Study questions on a nanobody against a DUF1801 domain-containing protein

The target is a DUF1801 domain-containing protein from the bacterium Litorilituus sediminis; the sequence below may be one domain of it. The binder is a nanobody, a single antibody domain that reaches its target mainly through three loops, CDR1, CDR2 and CDR3. Structures and outcomes here are all computed, not measured, and no laboratory test has yet shown whether any of these designs binds.

Target sequence: MDSKVQEVINLYPKEIAQRLYQVRTLIYATAQEHNIGAITETLKWGEPSYISPVGSTIRLGWKKQTPDNYYVYFHCKTSIIETIKEVYGEKFSYQGNRALVFNINQTLNNATLAHCLSLSLKYKK
Starting nanobody sequence: QVQLQESGGGLVQAGGSLRLSCAASGSMSRFLFMTWYRQAPGKQREWVATMENDGDINYASSVEGRFTLSRDNAKNTVYLQMNSLKPEDTAVYYCNLATIFGEYWGQGTQVTVSS

Modelled complex:
Amino acid sequence: MDSKVQEVINLYPKEIAQRLYQVRTLIYATAQEHNIGAITETLKWGEPSYISPVGSTIRLGWKKQTPDNYYVYFHCKTSIIETIKEVYGEKFSYQGNRALVFNINQTLNNATLAHCLSLSLKYKK
Amino acid sequence: QVQLQESGGGLVQAGGSLRLSCAASGSMSRFLFMTWYRQAPGKQREWVATMENDGDINYASSVEGRFTLSRDNAKNTVYLQMNSLKPEDTAVYYCNLATIFGEYWGQGTQVTVSS
């Protein structure tokens, strides 16, 4: 794990940090499953970012104003959130066309999230 | 396909200890997380502890320092050692194994801590 990314995530509430580590693990597992190649882990605007060599960047976030939520961001110029809304509808919560919103009191569905992550990791253009 | 079997629950006095087991049968290749959750009557399911496939372990703040997660790779079993138990630890404890394709749940084992 990149040390600066780890430092940022460890400043979040402990259960949020654990959820973001689970999403991170799922990003790498999804990339491996789809033969994406090496993911670059870095910070973008202070947030953990996962750069696909062939697709679009995934960003993870947390906001102090909503302390029990965590966020998976997709690039705003992609159709990824629109596609997720069409396929999954209300099975996810959304912040506009930018993010999936999760709450620490909800069980994470790894298979459906992995599918969403794959849309970004393989997103052309 | 993976099947999970939980054991080790029971009745214990406050301050006591229990060891929960979660035994997996079938292929465990490519698992991502093994997680313990608990649910008390009338409450939401609560995250307790998670082991990643690389061996990293994380605990909920309510149990850190009291609970210890461990794995026996030869037996495909994950253990939750619960020490210094409190009445608020009373719940049904569930084992969850996550893969990229989905999740597997055990049936749950009851832990009751009397004061």

Binder residues are numbered sequentially along the chain, not by an antibody scheme. The site lies mostly on target helices, including Lys14, Glu15, Gln18, Tyr21, Gln22, Arg24, Thr25, Leu26, Ala29, Thr30, Glu33, Asn110, Ala111 and Ala114, with nearby loop residues such as Asn105. It is largely polar and charged, with smaller nonpolar patches around Tyr21, Leu26 and the alanines. Each round changes the incumbent, the best design so far, which at first is the starting nanobody.

1. Problem: Thr50 to His in CDR2 is combined with Ile100 to Gln in CDR3. How does the incumbent respond?
Solution: The pair is predicted to be strongly damaging, so the incumbent stays. In it, Thr50 packs against target Gln18, while Ile100 rests on Ala29, Thr30 and Glu33. The model finds no reliable placement for either replacement. Polar Gln probably suits the nonpolar contact with Ala29 poorly, but the two effects cannot be separated.

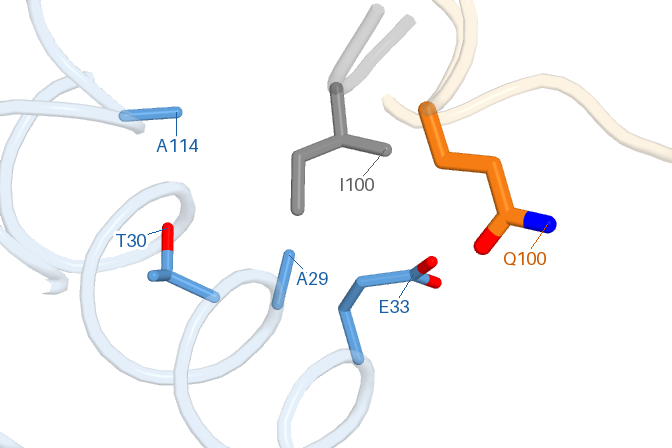
Ile100 to Gln laid onto the earlier design's pose, with the old side chain gray, the new one orange, and target residues Ala29, Thr30, Glu33 and Ala114 blue. Dashes in these pictures mark polar contacts in a single prediction; the text counts only contacts that most of the models share.

2. Problem: Leu32 to Ile in CDR1 is paired with Glu103 to Gly in CDR3. What follows?
Solution: Damaging is the prediction, and the incumbent is kept. Its Leu32 packs on target Thr25 and Ala29; its Glu103 side chain packs on Asn110 and hydrogen-bonds to that residue's backbone. Neither new residue is placed with confidence. Gly has no side chain with which to replace the Glu103 contacts, a likely part of the loss, though the Leu32 substitution may share the blame.

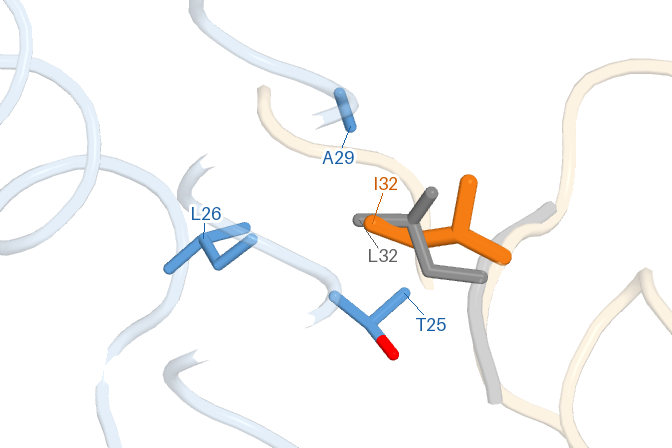
Leu32 to Ile, shown with target residues Thr25, Leu26 and Ala29.

3. Problem: Glu52 to Gln in CDR2 joins Gly102 to Tyr in CDR3. Does this change the ranking?
Solution: These substitutions are predicted to be tolerated, with no clear gain, and the incumbent remains. Gln52 keeps Glu52's hydrogen bond to target Thr25 and adds packing on Tyr21. Tyr102 makes no lasting contact, where Gly102 only grazed Ala111. Elsewhere, Phe33 gains Leu26, but Tyr59 loses its backbone hydrogen bond to Lys14 and Ile100 loses its packing on Thr30 and Glu33. Gains and losses may roughly cancel.

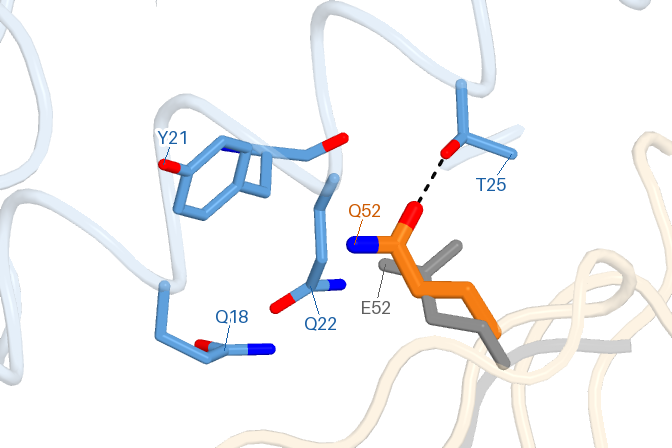
Glu52 to Gln, with target residues Gln18, Tyr21, Gln22 and Thr25.

4. Problem: Asp56 to Leu in CDR2 is made together with Ile100 to Leu in CDR3. What is the effect?
Solution: Together they are predicted to be advantageous, and the double variant becomes the incumbent. Asp56 had no steady partner, whereas Leu56 packs on target Tyr21. Leu100 keeps Ile100's contacts with Ala29 and Glu33 and exchanges Thr30 for Ala114. Added nonpolar contact plausibly outweighs the loss of Tyr59's backbone hydrogen bond to Lys14 and Glu103's packing on Asn110. The round does not show which substitution matters more.

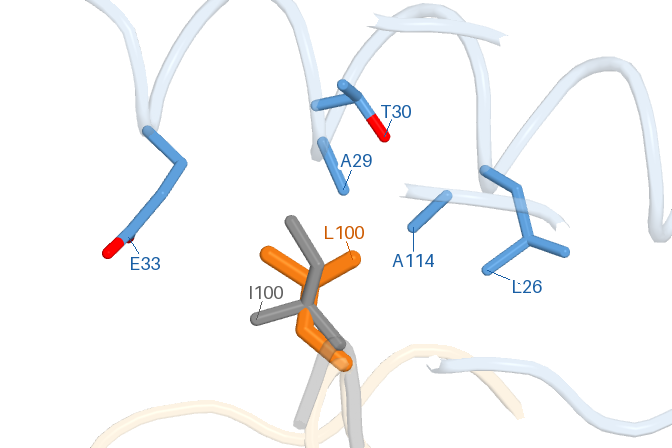
Ile100 to Leu, with target residues Leu26, Ala29, Thr30, Glu33 and Ala114.

5. Problem: Two CDR2 asparagines change at once, Asn53 to Ile and Asn58 to Val. How does the design fare?
Solution: It is predicted to be highly advantageous and takes over as the incumbent. Val58 packs on target Gln18 and Tyr21, where Asn58 touched only Tyr21. Ile53 has no steady contact, and Asn53 merely brushed Thr25. Nearby, the Glu52 side chain gains a hydrogen bond to the backbone of Gln22, while Thr50 swaps its hydrogen bond to Gln18 for packing. Val58's nonpolar surface is a reasonable explanation, but the credit formally belongs to the pair.

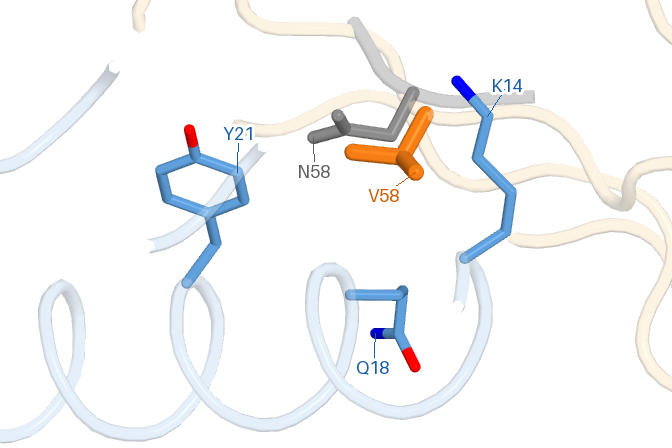
Asn58 to Val, with target residues Lys14, Gln18 and Tyr21.

6. Problem: Phe33 to Ile in CDR1 is combined with Val58 to Glu in CDR2. Can the interface absorb both?
Solution: No; the combination is predicted to be strongly damaging, and the incumbent stands. Ile33 still packs on target Gln22 and Thr25 but loses Phe33's contact with Leu26. Glu58 retains Val58's contacts with Gln18 and Tyr21. New links from Thr50 to Gln18 and Asp54 to Arg24 do not rescue the design. A smaller, non-aromatic residue at 33 and a charge at 58 are both possible causes.

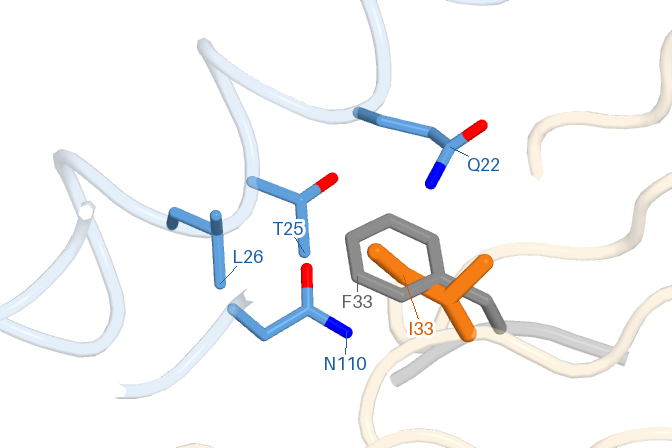
Phe33 to Ile, with target residues Gln22, Thr25, Leu26 and Asn110.

7. Problem: Val58 to Asp is tried alone. What does an acid do at this CDR2 position?
Solution: This single substitution is predicted to be strongly damaging, leaving the incumbent unchanged. Val58 packs on target Gln18 and Tyr21; Asp58 has no dependable modeled position. Because nothing else changes, the loss can be assigned to this residue. A charged side chain is probably a poor substitute for nonpolar Val in that contact.

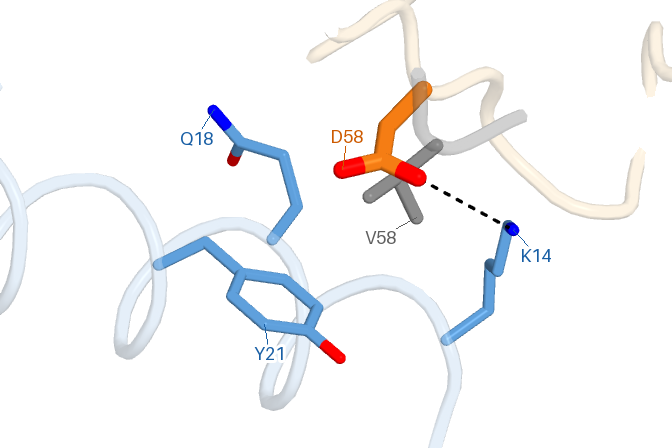
Val58 to Asp, with target residues Lys14, Gln18 and Tyr21.

8. Problem: Thr50 to Leu in CDR2 accompanies Phe101 to Tyr in CDR3. Is the pair acceptable?
Solution: Strongly damaging, according to the prediction, so the incumbent holds. Its Thr50 packs on target Gln18 and its Phe101 on Glu33, but the model cannot place either new side chain convincingly. Leu50 is bulkier and lacks Thr's hydroxyl, which may matter beside polar Gln18. This round alone cannot say which substitution is responsible.

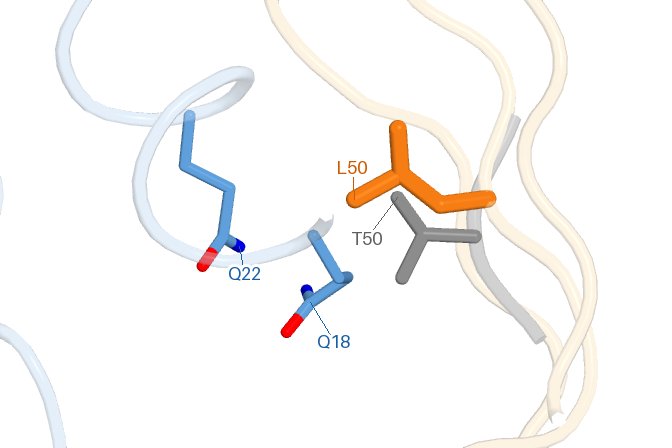
Thr50 to Leu, with target residues Gln18 and Gln22.

9. Problem: Phe33 to Lys is made alone in CDR1. What does the swap from aromatic to charged do?
Solution: It is predicted to be strongly damaging, and the incumbent is retained. Phe33 packs on target Gln22, Thr25 and Leu26, while no trustworthy position emerges for Lys33. With only one residue altered, the loss belongs to this position. Replacing a nonpolar aromatic ring with a positive charge likely forfeits that packing.

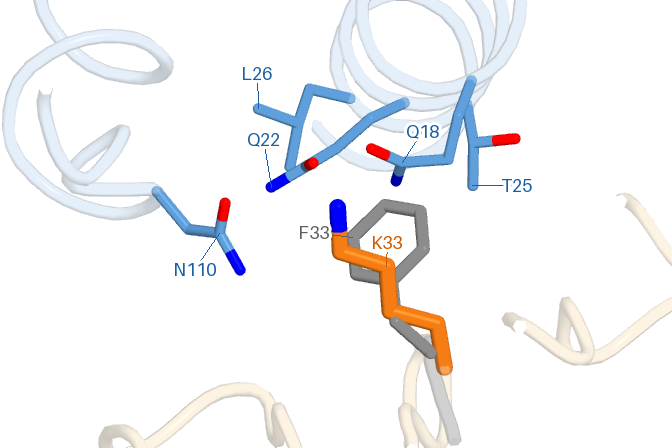
Phe33 to Lys laid onto the earlier design's pose, with target residues Gln18, Gln22, Thr25, Leu26 and Asn110.

10. Problem: Val58 to Asp returns, now with Thr50 to His beside it in CDR2. Does the company help?
Solution: The pair is predicted to be strongly damaging, so the incumbent does not change. This time the contacts are visible: Asp58 forms a salt bridge with target Lys14, and His50 packs on and hydrogen-bonds to Gln22. In exchange, Val58's packing on Gln18 and Tyr21 and Thr50's packing on Gln18 disappear. The new polar contacts apparently do not repay that loss.

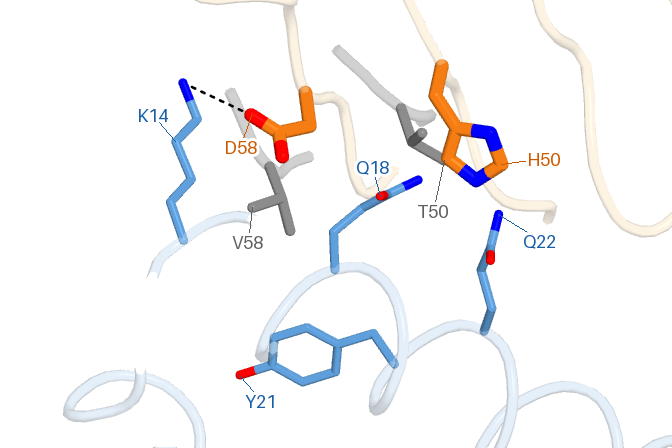
Val58 to Asp and Thr50 to His, with target residues Lys14, Gln18, Tyr21 and Gln22.

11. Problem: Phe33 to Val in CDR1 is joined by Glu52 to Arg in CDR2. What is the verdict?
Solution: Another strongly damaging result is predicted, and the incumbent survives. Phe33 packs on target Gln22, Thr25 and Leu26. Glu52 packs on Tyr21 and hydrogen-bonds to Thr25 and the backbone of Gln22. Neither replacement is confidently placed. Val is smaller than Phe and not aromatic, a likely handicap, but Arg52's share remains unknown.

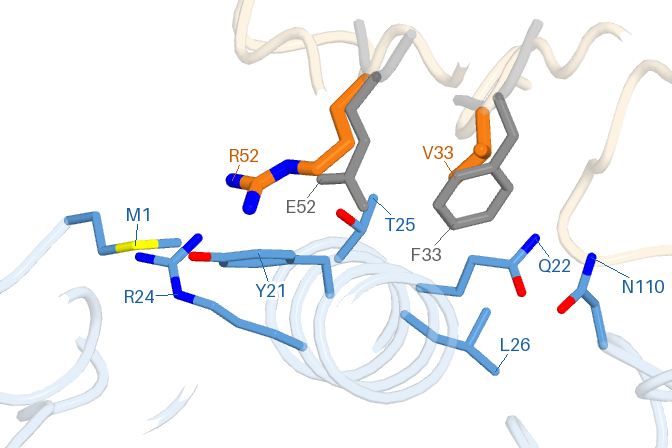
Glu52 to Arg and Phe33 to Val, with target residues including Tyr21, Gln22, Arg24, Thr25 and Leu26.

12. Problem: Leu100 to Thr is the only substitution, in CDR3. Can a small polar residue serve here?
Solution: It is predicted to be strongly damaging; the incumbent stays. Leu100 packs on target Ala29, Glu33 and Ala114 and shares a backbone-to-backbone hydrogen bond with Ala111. Thr100 only skims Ala29, Asn110 and Ala111. Thr50's hydrogen bond to Gln18 and Asp54's salt bridge with Arg24 appear, yet do not compensate. The shorter, more polar side chain probably gives up too much nonpolar contact.

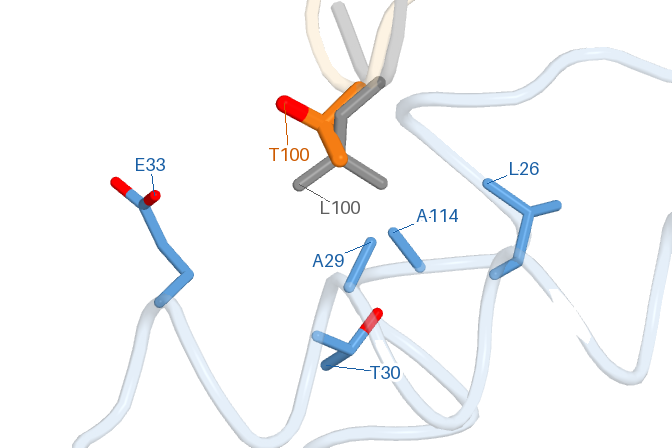
Leu100 to Thr, with target residues Leu26, Ala29, Thr30, Glu33 and Ala114.

13. Problem: Glu52 to Phe is made alone in CDR2. What happens when an acid becomes an aromatic ring?
Solution: The substitution is predicted to be advantageous, and the variant becomes the incumbent. Phe52 packs on target Tyr21 and Gln22, giving up Glu52's hydrogen bonds to Thr25 and the backbone of Gln22. Thr50 now hydrogen-bonds to Gln18, and Asp54 forms a salt bridge with Arg24. Some contacts of Phe33, Leu100 and Phe101 are lost. Aromatic surface beside Tyr21 plausibly favors the change.

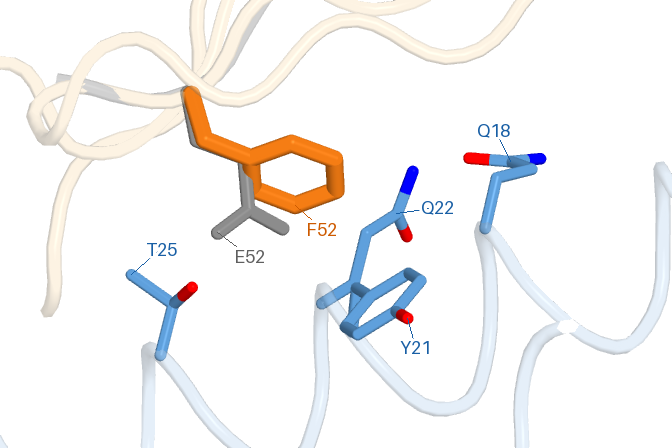
Glu52 to Phe, with target residues Gln18, Tyr21, Gln22 and Thr25.

14. Problem: Tyr59 to Phe in CDR2 removes a hydroxyl, and Phe101 to Tyr in CDR3 adds one. What is the net effect?
Solution: Both together are predicted to be tolerated, about neutral, so the incumbent is kept. Position 59 grazes target Lys14 before and after. Phe101 only brushed Glu33 and Ala111, whereas Tyr101 hydrogen-bonds to Glu33. That extra bond brings no clear predicted gain, and the contacts do not show why.

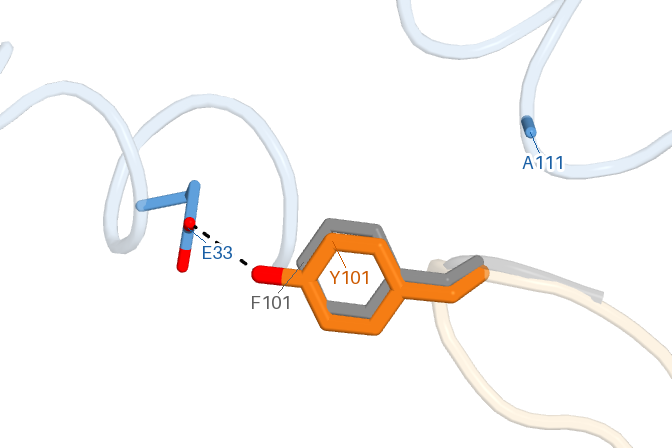
Phe101 to Tyr, with target residues Glu33 and Ala111.

15. Problem: Leu32 to Gln in CDR1 is paired with Leu100 to Ile in CDR3. Does the interface notice?
Solution: Hardly: the pair is predicted to be tolerated, without improvement, and the incumbent remains. Gln32 keeps Leu32's packing on target Thr25 and Ala29. Ile100 holds Ala29 and Ala114, exchanges Glu33 for Leu26, and gains a backbone-to-backbone hydrogen bond with Ala111. Similar size and nonpolar character probably let Ile stand in for Leu.

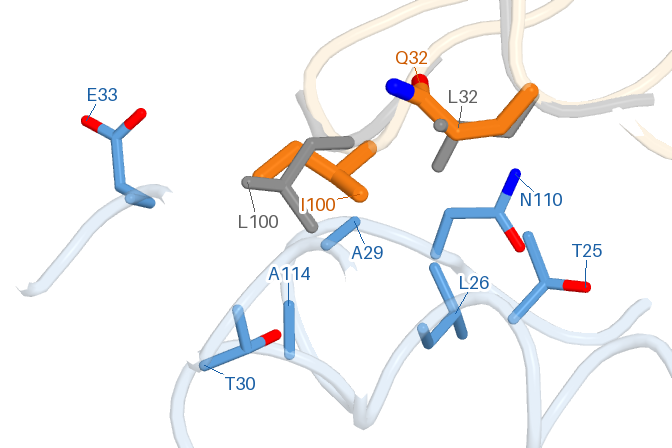
Leu100 to Ile and Leu32 to Gln, with target residues including Thr25, Leu26, Ala29, Glu33 and Ala114.

16. Problem: Met28 to Ile is tested alone in CDR1. Does it matter?
Solution: It is predicted to be tolerated, with essentially no effect, and the incumbent stays. Neither Met28 nor Ile28 has a steady contact with the target, which fits the flat result.

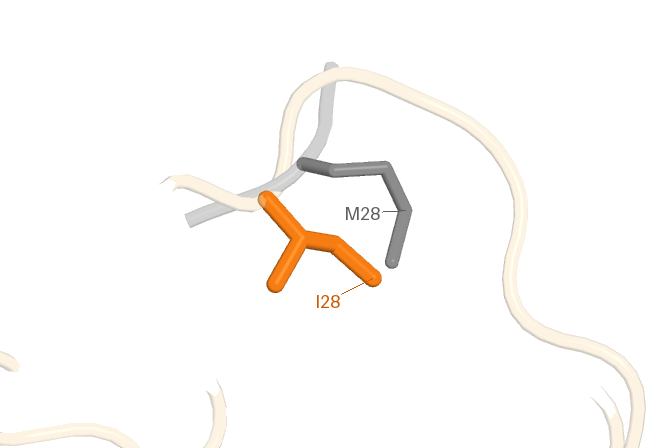
Met28 to Ile, with no target residue close enough to be drawn.

17. Problem: Thr99 to Lys places a positive charge in CDR3. What is the consequence?
Solution: The change is predicted to be tolerated, roughly neutral, and does not displace the incumbent. Thr99's backbone hydrogen bond to target Asn110 is lost, and Lys99 only grazes that residue. Leu100 drops its contact with Ala114, while Phe101 gains packing on Glu33. These small shifts may offset one another.

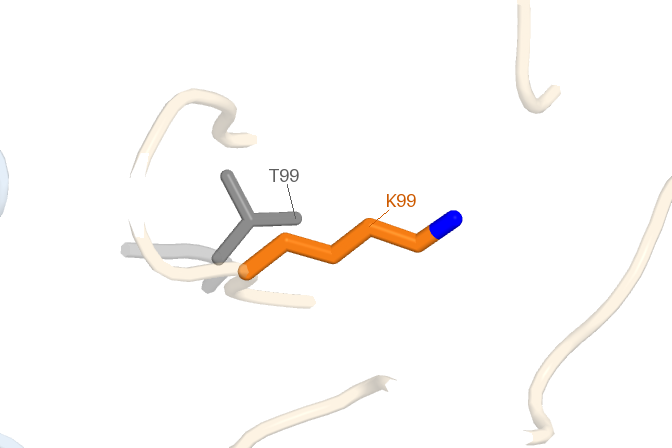
Thr99 to Lys, with no target residue close enough to be drawn.

The overall best is therefore the design from round 13, which carries Phe52, Ile53, Leu56, Val58 and Leu100. It is predicted to be highly advantageous relative to the start, with a confidently modeled interface.

Final nanobody sequence: QVQLQESGGGLVQAGGSLRLSCAASGSMSRFLFMTWYRQAPGKQREWVATMFIDGLIVYASSVEGRFTLSRDNAKNTVYLQMNSLKPEDTAVYYCNLATLFGEYWGQGTQVTVSS

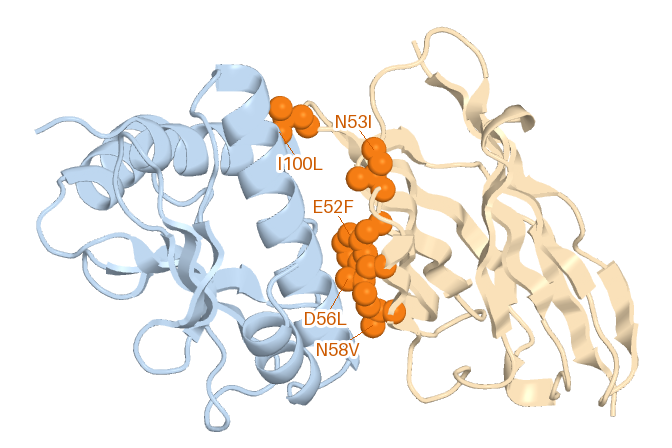
The whole final complex, target pale blue and binder pale orange, with side chains that differ from the start as orange spheres.

What does this target want from a binder? The predictions favor nonpolar side chains at a few central positions, framed by polar contacts. Position 33 calls for Phe against Gln22 and Thr25: Lys fails alone, and Ile and Val fail in combinations. Position 100 wants Leu or Ile near Ala29 and Ala114; Thr is clearly poor, and Gln fails alongside another substitution. Around Tyr21, Phe52 is favored on its own evidence, while Leu56 and Val58 arrive in successful pairs. Acids at 58 are best avoided, even when Asp reaches Lys14. Keeping Thr50, near Gln18, is prudent, since His and Leu appear only in failing pairs. Position 32 is less certain: Gln is tolerated beside Ile100, but Ile fails beside Gly103. In the final model, Asp54 pairs with Arg24, Glu64 pairs with Lys14, and Trp47 packs on Lys14, Glu15 and Gln18; none of these three binder residues was varied, so keeping them is the cautious choice. Positions 28 and 99 appear permissive to the single changes tried.